Q: The target is an anti-sigma factor antagonist from Lachnospiraceae.

Target sequence: MEYQIQENCLTVFMPKEVDHYSSEKIKQDADKLIQKKHIKHMIFDFKNTDFMDSSGIGVIMGRYRLLSIIGGEIWAVHVSERLKKTLLMSGVGKYIHVCEEEEVR

Starting minibinder: PDPSKMNPAQGYAYAKEVMRPWRESPDKSRAGVEATVSILSKIKAAAEKRGDAIGAEEAQITINWLRN

Predicted complex (target, then binder):
Amino acid sequence: MEYQIQENCLTVFMPKEVDHYSSEKIKQDADKLIQKKHIKHMIFDFKNTDFMDSSGIGVIMGRYRLLSIIGGEIWAVHVSERLKKTLLMSGVGKYIHVCEEEEVR
Amino acid sequence: PDPSKMNPAQGYAYAKEVMRPWRESPDKSRAGVEATVSILSKIKAAAEKRGDAIGAEEAQITINWLRN
Repeated sequence: MEYQIQENCLTVFMPKEVDHYSSEKIKQDADKLIQKKHIKHMIFDFKNTDFMDSSGIGVIMGRYRLLSIIGGEIWAVHVSERLKKTLLMSGVGKYIHVCEEEEVR
Repeated sequence: PDPSKMNPAQGYAYAKEVMRPWRESPDKSRAGVEATVSILSKIKAAAEKRGDAIGAEEAQITINWLRN
């Protein structure tokens, strides 16, 4: 998985398919970086993502619960219309910032 | 409130509320941090009791973050 860190913000470049297997790797890598680099904010970049199931939603919400305690915020950026529907139907839009494909952060 | 008797969402919401003074403090006082670590430790123990290894690990991540 590809990641970028800028100050206390971790960007995760989500894969083409966010399924059970890729979600577990993303969780493990992100949790290590959150602790090691003292991360406060996260960006999930969906530019290259075609599909995401409920395991991907779970990873996002789990990170929200952790980071919200310390005042951290989470963005989902470059979100296609299809993925936006998936994210909003799951209810995560109440907790994270969802930005469509044309938007930057 | 007793975090060991809360479901996970309730427990994290409580921890977030207890941590509010730290988030709003100009000096990042540690007053809420110790209380929050105590709450998260109880959330972790409850997750372990129900066999939720993932939930227990997630609680520990936040504890580690706060202690560093």

A: All structures and outcomes here are predictions, untested by experiment.

Q: What happens with arginine in place of the binder's Ile61, which rests against the target's Asp31 and Gln35?

A: The predicted effect is strongly negative, and no reliable bound arrangement emerges. This spot on the binder's third helix probably suits a compact hydrophobic side chain better than a long, charged one.

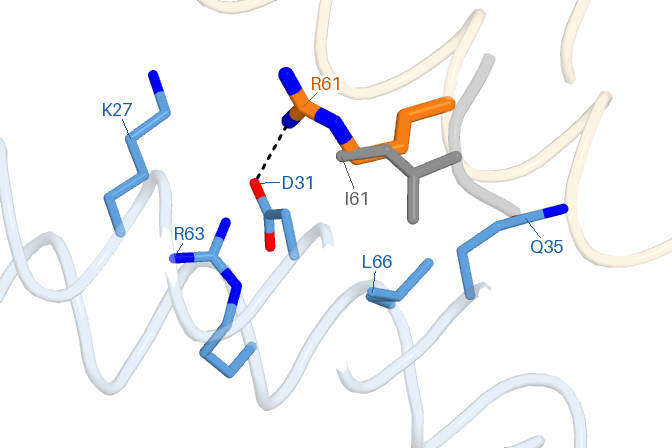
Arginine (orange) in place of Ile61 (gray), with target residues in blue, including Asp31, Gln35 and Leu66. In every panel, a dashed line is a polar contact in that particular model; the text follows the consensus of the predictions, so the two can differ.

Q: Back on the starting design, what about valine in place of Thr62, which touches the target's Ile69?

A: It comes out far ahead in the prediction and becomes the running best. Val62 keeps that contact, while binder Tyr12 gains a hydrogen bond to the backbone of target Arg65 and binder Glu58 shifts from target Arg63 to Arg65. Trading a hydroxyl for a methyl likely suits the nonpolar surface here.

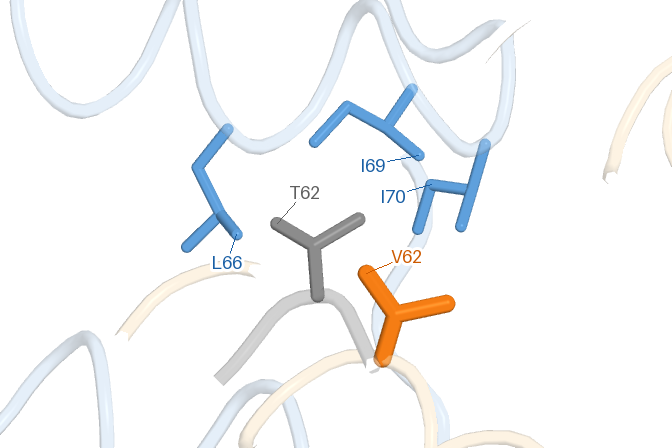
Valine in place of Thr62, beside target Leu66, Ile69 and Ile70.

Q: How about tryptophan in place of Arg23, lysine in place of Gln60 and glutamate in place of Trp65?

A: Arg23 lies against target Ile70 and Gly71, and Gln60 grazes target Gln35. Trp65 covers the target's Ile34, His38 and Ile70 and hydrogen-bonds to its Ile39 backbone. The variant underperforms badly in silico, with no dependable placement. Putting a charge where the large ring sat is a plausible cause, though the mutations are not separated.

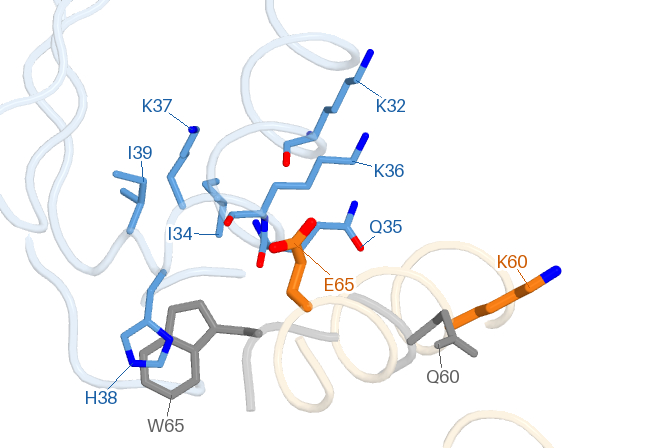
Glutamate in place of Trp65 and lysine in place of Gln60, overlaid on the earlier pose near target Ile34, Gln35 and His38.

Q: And histidine in place of Lys16, leucine in place of Gly55 and tyrosine in place of Glu57?

A: Lys16, on the first helix, touches target Ser68 and Ile69, and Gly55 skims target Arg65. Glu57 forms a salt bridge with target Lys27 but sits near the like-charged Asp31. This variant is predicted to bind better, so all three mutations carry forward. His16 hydrogen-bonds to the Ser68 backbone, Leu55 stays peripheral, and Tyr57 lies against Asp31 and hydrogen-bonds to it. The new bonds may help, but no single mutation can take the credit.

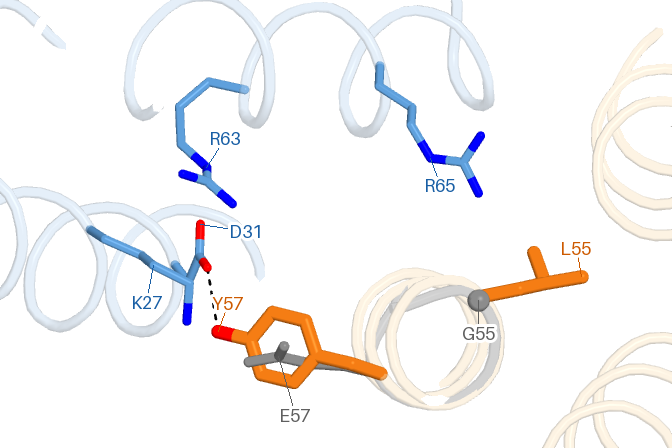
Tyrosine in place of Glu57 and leucine in place of Gly55, with target Lys27, Asp31 and Arg65.

Q: What does arginine in place of Tyr12 do? The tyrosine contacts target Arg65 and Ile69 and bonds to the Arg65 backbone.

A: It comes out behind in the prediction. Arg12 loses those contacts and puts a positive charge near Arg65, and binder His16 loses its backbone bond to the target. Lost packing and repulsion probably both matter in this setting.

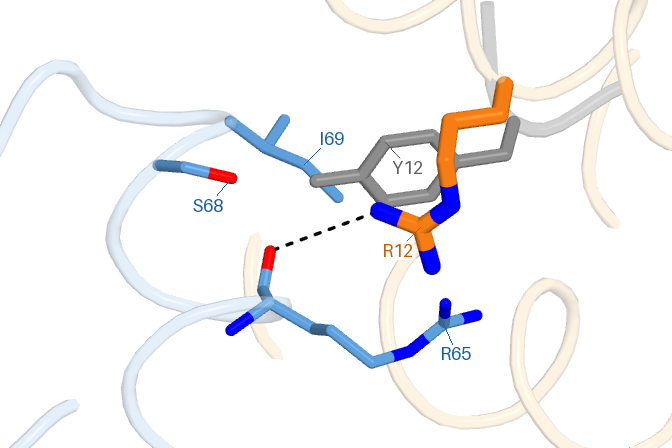
Arginine in place of Tyr12, near target Arg65, Ser68 and Ile69.

Q: Suppose arginine in place of Tyr12 comes with glycine in place of Lys49, a second-helix residue with no lasting target contact?

A: The predicted effect is again negative. The contacts change just as with Arg12 alone, and Gly49 stays off the target, so removing that lysine appears to offer no rescue.

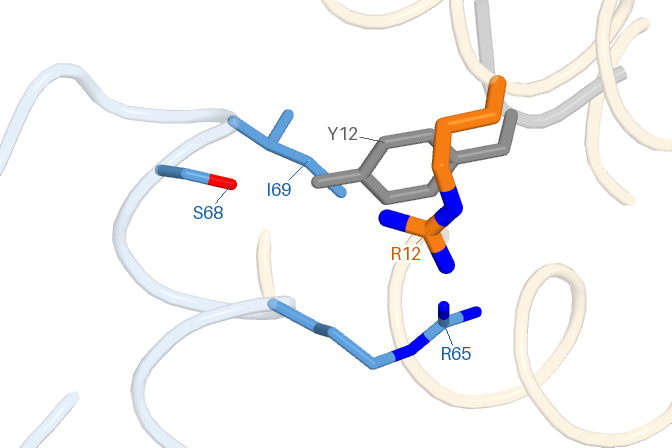
Arginine in place of Tyr12, with target Arg65, Ser68 and Ile69.

Q: What about leucine in place of Ala15, asparagine in place of His16 and isoleucine in place of Val62?

A: Ala15 brushes target Ile69, His16 bonds to target Ser68, and Val62 sits on target Ile69 and Ile70. Predicted binding is essentially unchanged, and the running best stays. All three new residues touch Ile69, and Ile62 also reaches target Leu66. The added packing may balance the lost hydrogen bond.

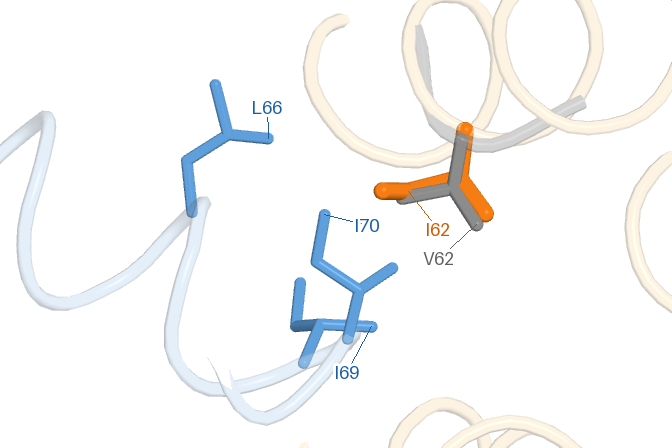
Isoleucine in place of Val62, beside target Leu66, Ile69 and Ile70.

Q: And arginine in place of Ala15 with glutamate in place of Met19? The methionine leans on target Ile69, which the alanine only brushes.

A: This variant is predicted to bind far worse and finds no convincing pose. Two charged side chains are probably poor partners for a hydrophobic isoleucine, since burying them costs their contact with water.

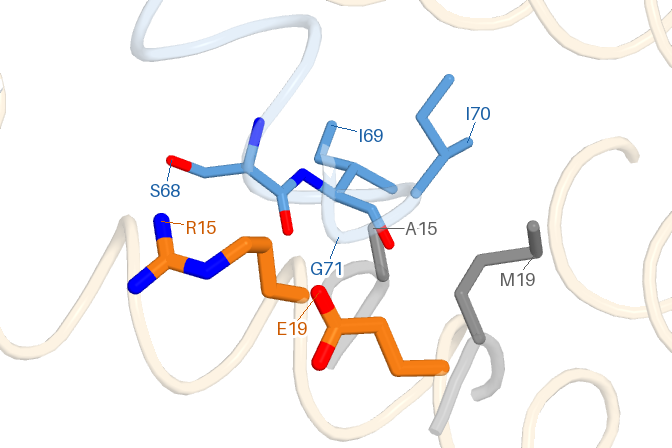
Glutamate in place of Met19 and arginine in place of Ala15, overlaid on the earlier pose near target Ile69 and Ile70.

Q: What follows from tryptophan in place of His16, histidine in place of Arg23 and tryptophan in place of Val62?

A: His16 and Arg23 bond to the target backbone at Ser68 and Ile69 respectively, and Val62 meets target Ile69 and Ile70. The variant falls far behind in the prediction, leaving no trustworthy contacts to read. Tryptophan may be too bulky at position 62, although either other mutation could contribute.

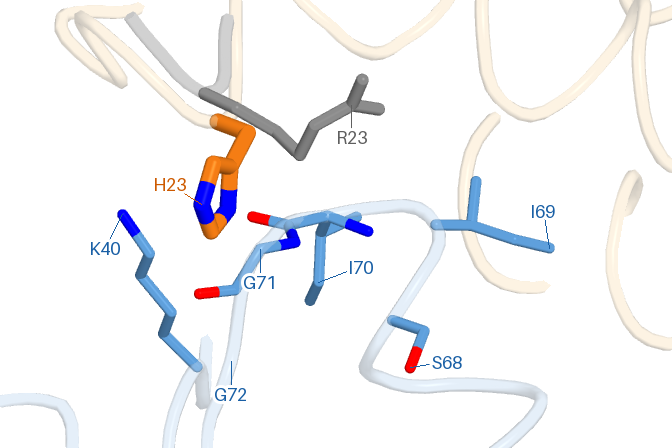
Histidine in place of Arg23, overlaid on the earlier pose near target Ile69, Ile70 and Gly71.

Q: How does glycine in place of Pro21 fare with aspartate in place of Ile54? Pro21 has no stable target contact, and Ile54 just reaches target Arg65.

A: The pair outperforms the running best in silico and is kept. Neither new residue engages the target more closely, so direct contacts do not explain the gain. Elsewhere, binder Tyr12 gains a hydrogen bond to target Ser68, and binder Ala15 and His16 settle against target Ile69. Removing a proline may relax the first helix, and aspartate may complement Arg65's charge.

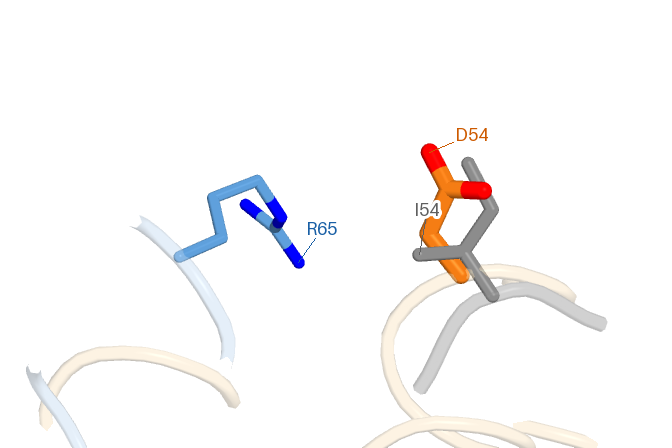
Aspartate in place of Ile54, near target Arg65.

Q: On this running best, what about arginine in place of Tyr12, whose partners are now target Arg65, Ser68 and Ile69?

A: This time the prediction is about level, and Tyr12 stays. Arg12 lacks the tyrosine's hydrogen bonds but lies against Arg65 despite their like charges. The binder's new Asp54 might soften the repulsion; the cost of this mutation seems to depend on its surroundings.

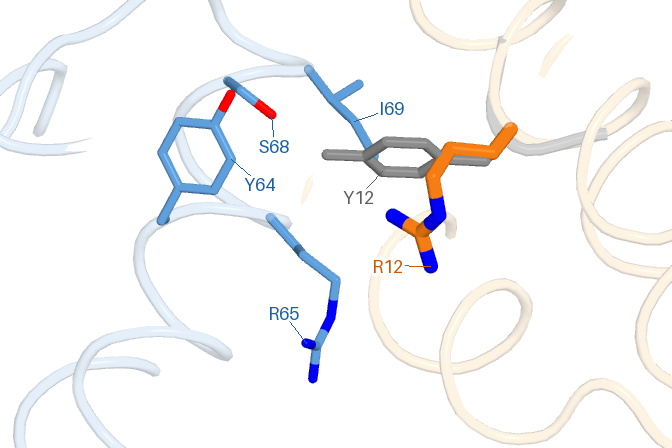
Arginine in place of Tyr12, among target Tyr64, Arg65, Ser68 and Ile69.

Q: And valine in place of Met19 with glutamate in place of Tyr57? Met19 touches target Ile69, while Tyr57 contacts target Lys27 and bonds to Asp31.

A: The variant is predicted to bind worse. Val19 touches target Ile69 and Ile70, and Glu57 regains both the Lys27 salt bridge and the unfavorable closeness to Asp31. Binder Tyr12 and His16 lose their hydrogen bonds to the target, suggesting that the branched valine shifts the first helix.

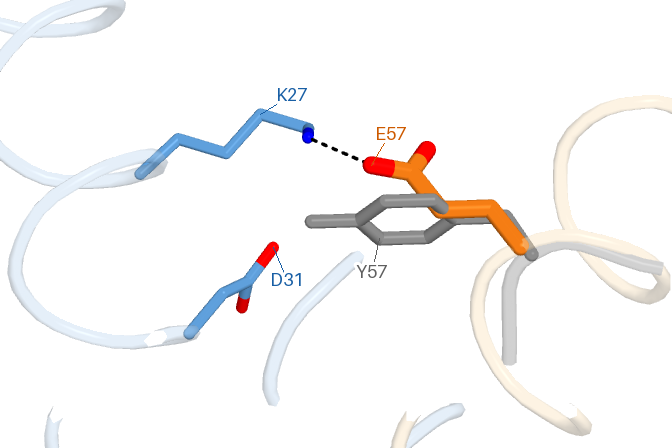
Glutamate in place of Tyr57, beside target Lys27 and Asp31.

Q: What about tryptophan in place of Glu58, tyrosine in place of Val62 and leucine in place of Trp65?

A: Glu58 forms a salt bridge with target Arg65, Val62 rests on target Ile69 and Ile70, and Trp65 spans target Ile34, Gln35, His38 and Ile70. The predicted effect is sharply negative, with no credible docking. Losing the salt bridge, crowding position 62 and shrinking position 65 could each be responsible.

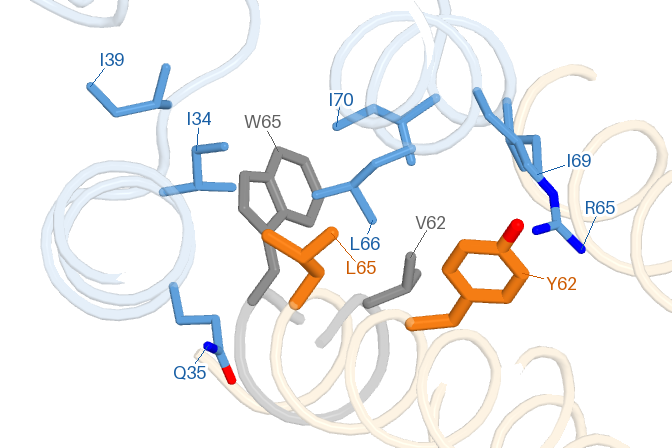
Leucine in place of Trp65 and tyrosine in place of Val62, with target Ile34, Ile69 and Ile70.

Q: How about lysine in place of Tyr12, arginine in place of Glu58 and glutamate in place of Asn64?

A: Tyr12 and Glu58 both engage target Arg65, and Asn64 hydrogen-bonds to target Gln35. In silico, this variant underperforms by a wide margin. Lys12 has no lasting target contact, Glu64 touches Gln35 without the bond, and Arg58 lies against target Arg65, Leu66 and Ile69. Turning attraction to Arg65 into repulsion likely compounds the lost hydrogen bonds.

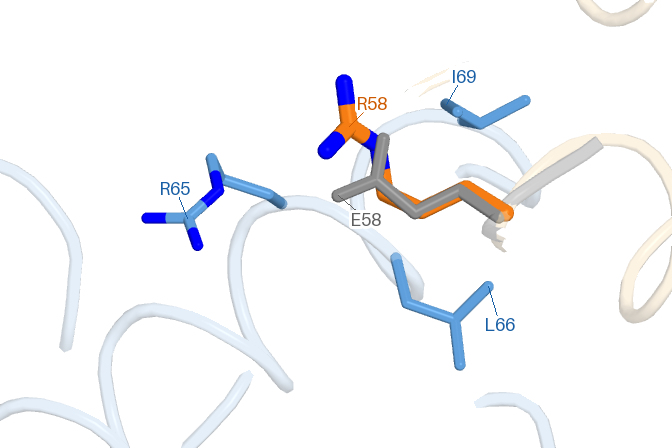
Arginine in place of Glu58, near target Arg65, Leu66 and Ile69.

Q: What happens with threonine in place of Ala15, which touches target Ile69, and leucine in place of the terminal Asn68, which bonds to the target's Gln35 backbone?

A: The prediction hardly moves, and neither is kept. Thr15 still meets Ile69, while Leu68 exchanges the bond for contact with target Lys36 and His38, possibly an even trade.

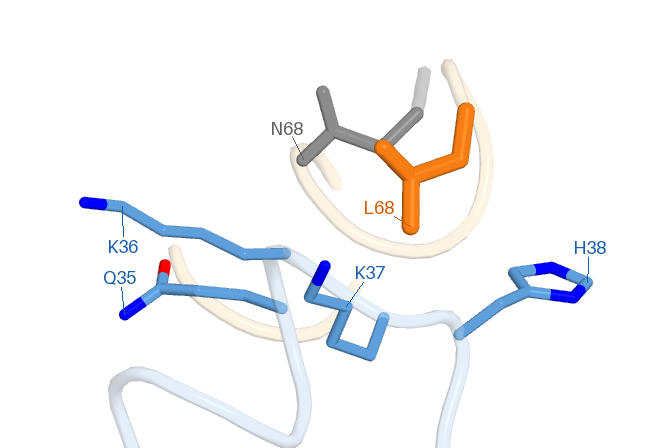
Leucine in place of Asn68, beside target Gln35, Lys36 and His38.

Q: And threonine in place of Ala53, which is off the interface, with glutamate in place of Tyr57, the partner of target Lys27 and Asp31?

A: The predicted effect is neutral, so the running best stands. Thr53 makes no stable contact, and Glu57 again pairs with Lys27 close to Asp31. Glutamate thus seems tolerable here, which points toward Val19 as the earlier liability without proving it.

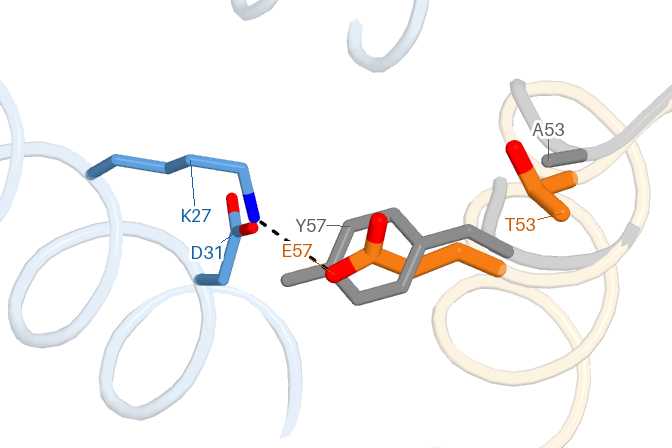
Glutamate in place of Tyr57 and threonine in place of Ala53, with target Lys27 and Asp31.

Q: What about tryptophan in place of Asp54, which only skims target Arg65?

A: It comes out about even in the prediction and is not adopted. Trp54 lies against Arg65, while binder Tyr57 loses contact with target Lys27. A negative charge at position 54 therefore appears dispensable.

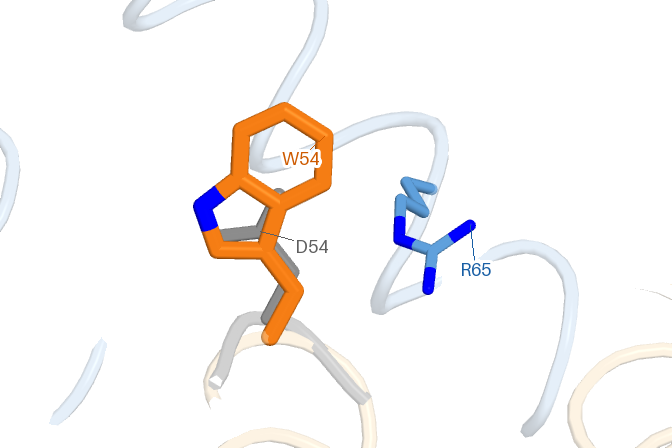
Tryptophan in place of Asp54, next to target Arg65.

Q: Which design is best overall?

A: It has histidine in place of Lys16, glycine in place of Pro21, aspartate in place of Ile54, leucine in place of Gly55, tyrosine in place of Glu57 and valine in place of Thr62. It is predicted to bind far better than the starting design.

Final sequence: PDPSKMNPAQGYAYAHEVMRGWRESPDKSRAGVEATVSILSKIKAAAEKRGDADLAYEAQIVINWLRN

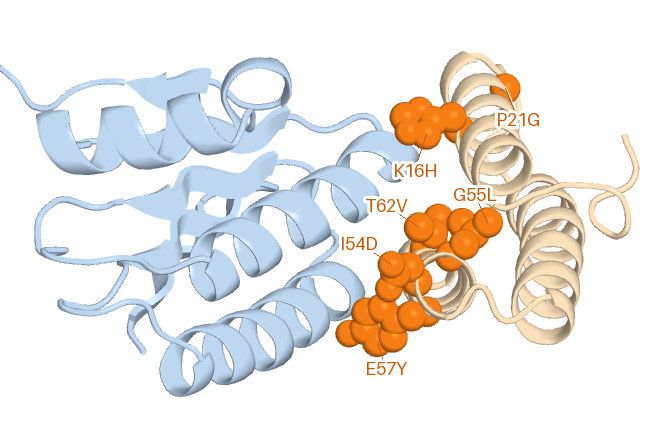
The final complex, with the target pale blue, the binder pale orange and side chains that differ from the start as orange spheres.

Q: What does this target want from a binder?

A: The predictions favor nonpolar side chains of modest size around the target's Leu66, Ile69 and Ile70, supplied by binder Ala15, Met19, Ile61 and Val62. Valine at 62 is the only gain traced to a single mutation. Beside these, binder Trp65 provides a broad ring over target Ile34, His38 and Ile70, though it is only ever replaced alongside other mutations.

Around that core, they favor matched polar partners: binder Tyr12, His16 and Arg23 hydrogen-bonding along the target from Arg65 to Ile70, an acidic Glu58 opposite target Arg65, and Asn64 opposite target Gln35. Binder positions 54, 57 and 68 appear more forgiving, and position 15 seems to accept leucine or threonine.

The predictions argue against arginine at binder position 61 and, in some settings, at 12. With less certainty, because the mutations come in groups, they also disfavor charges at 15, 19 or 65, valine at 19, a positive charge at 58 and bulky aromatic rings at 62.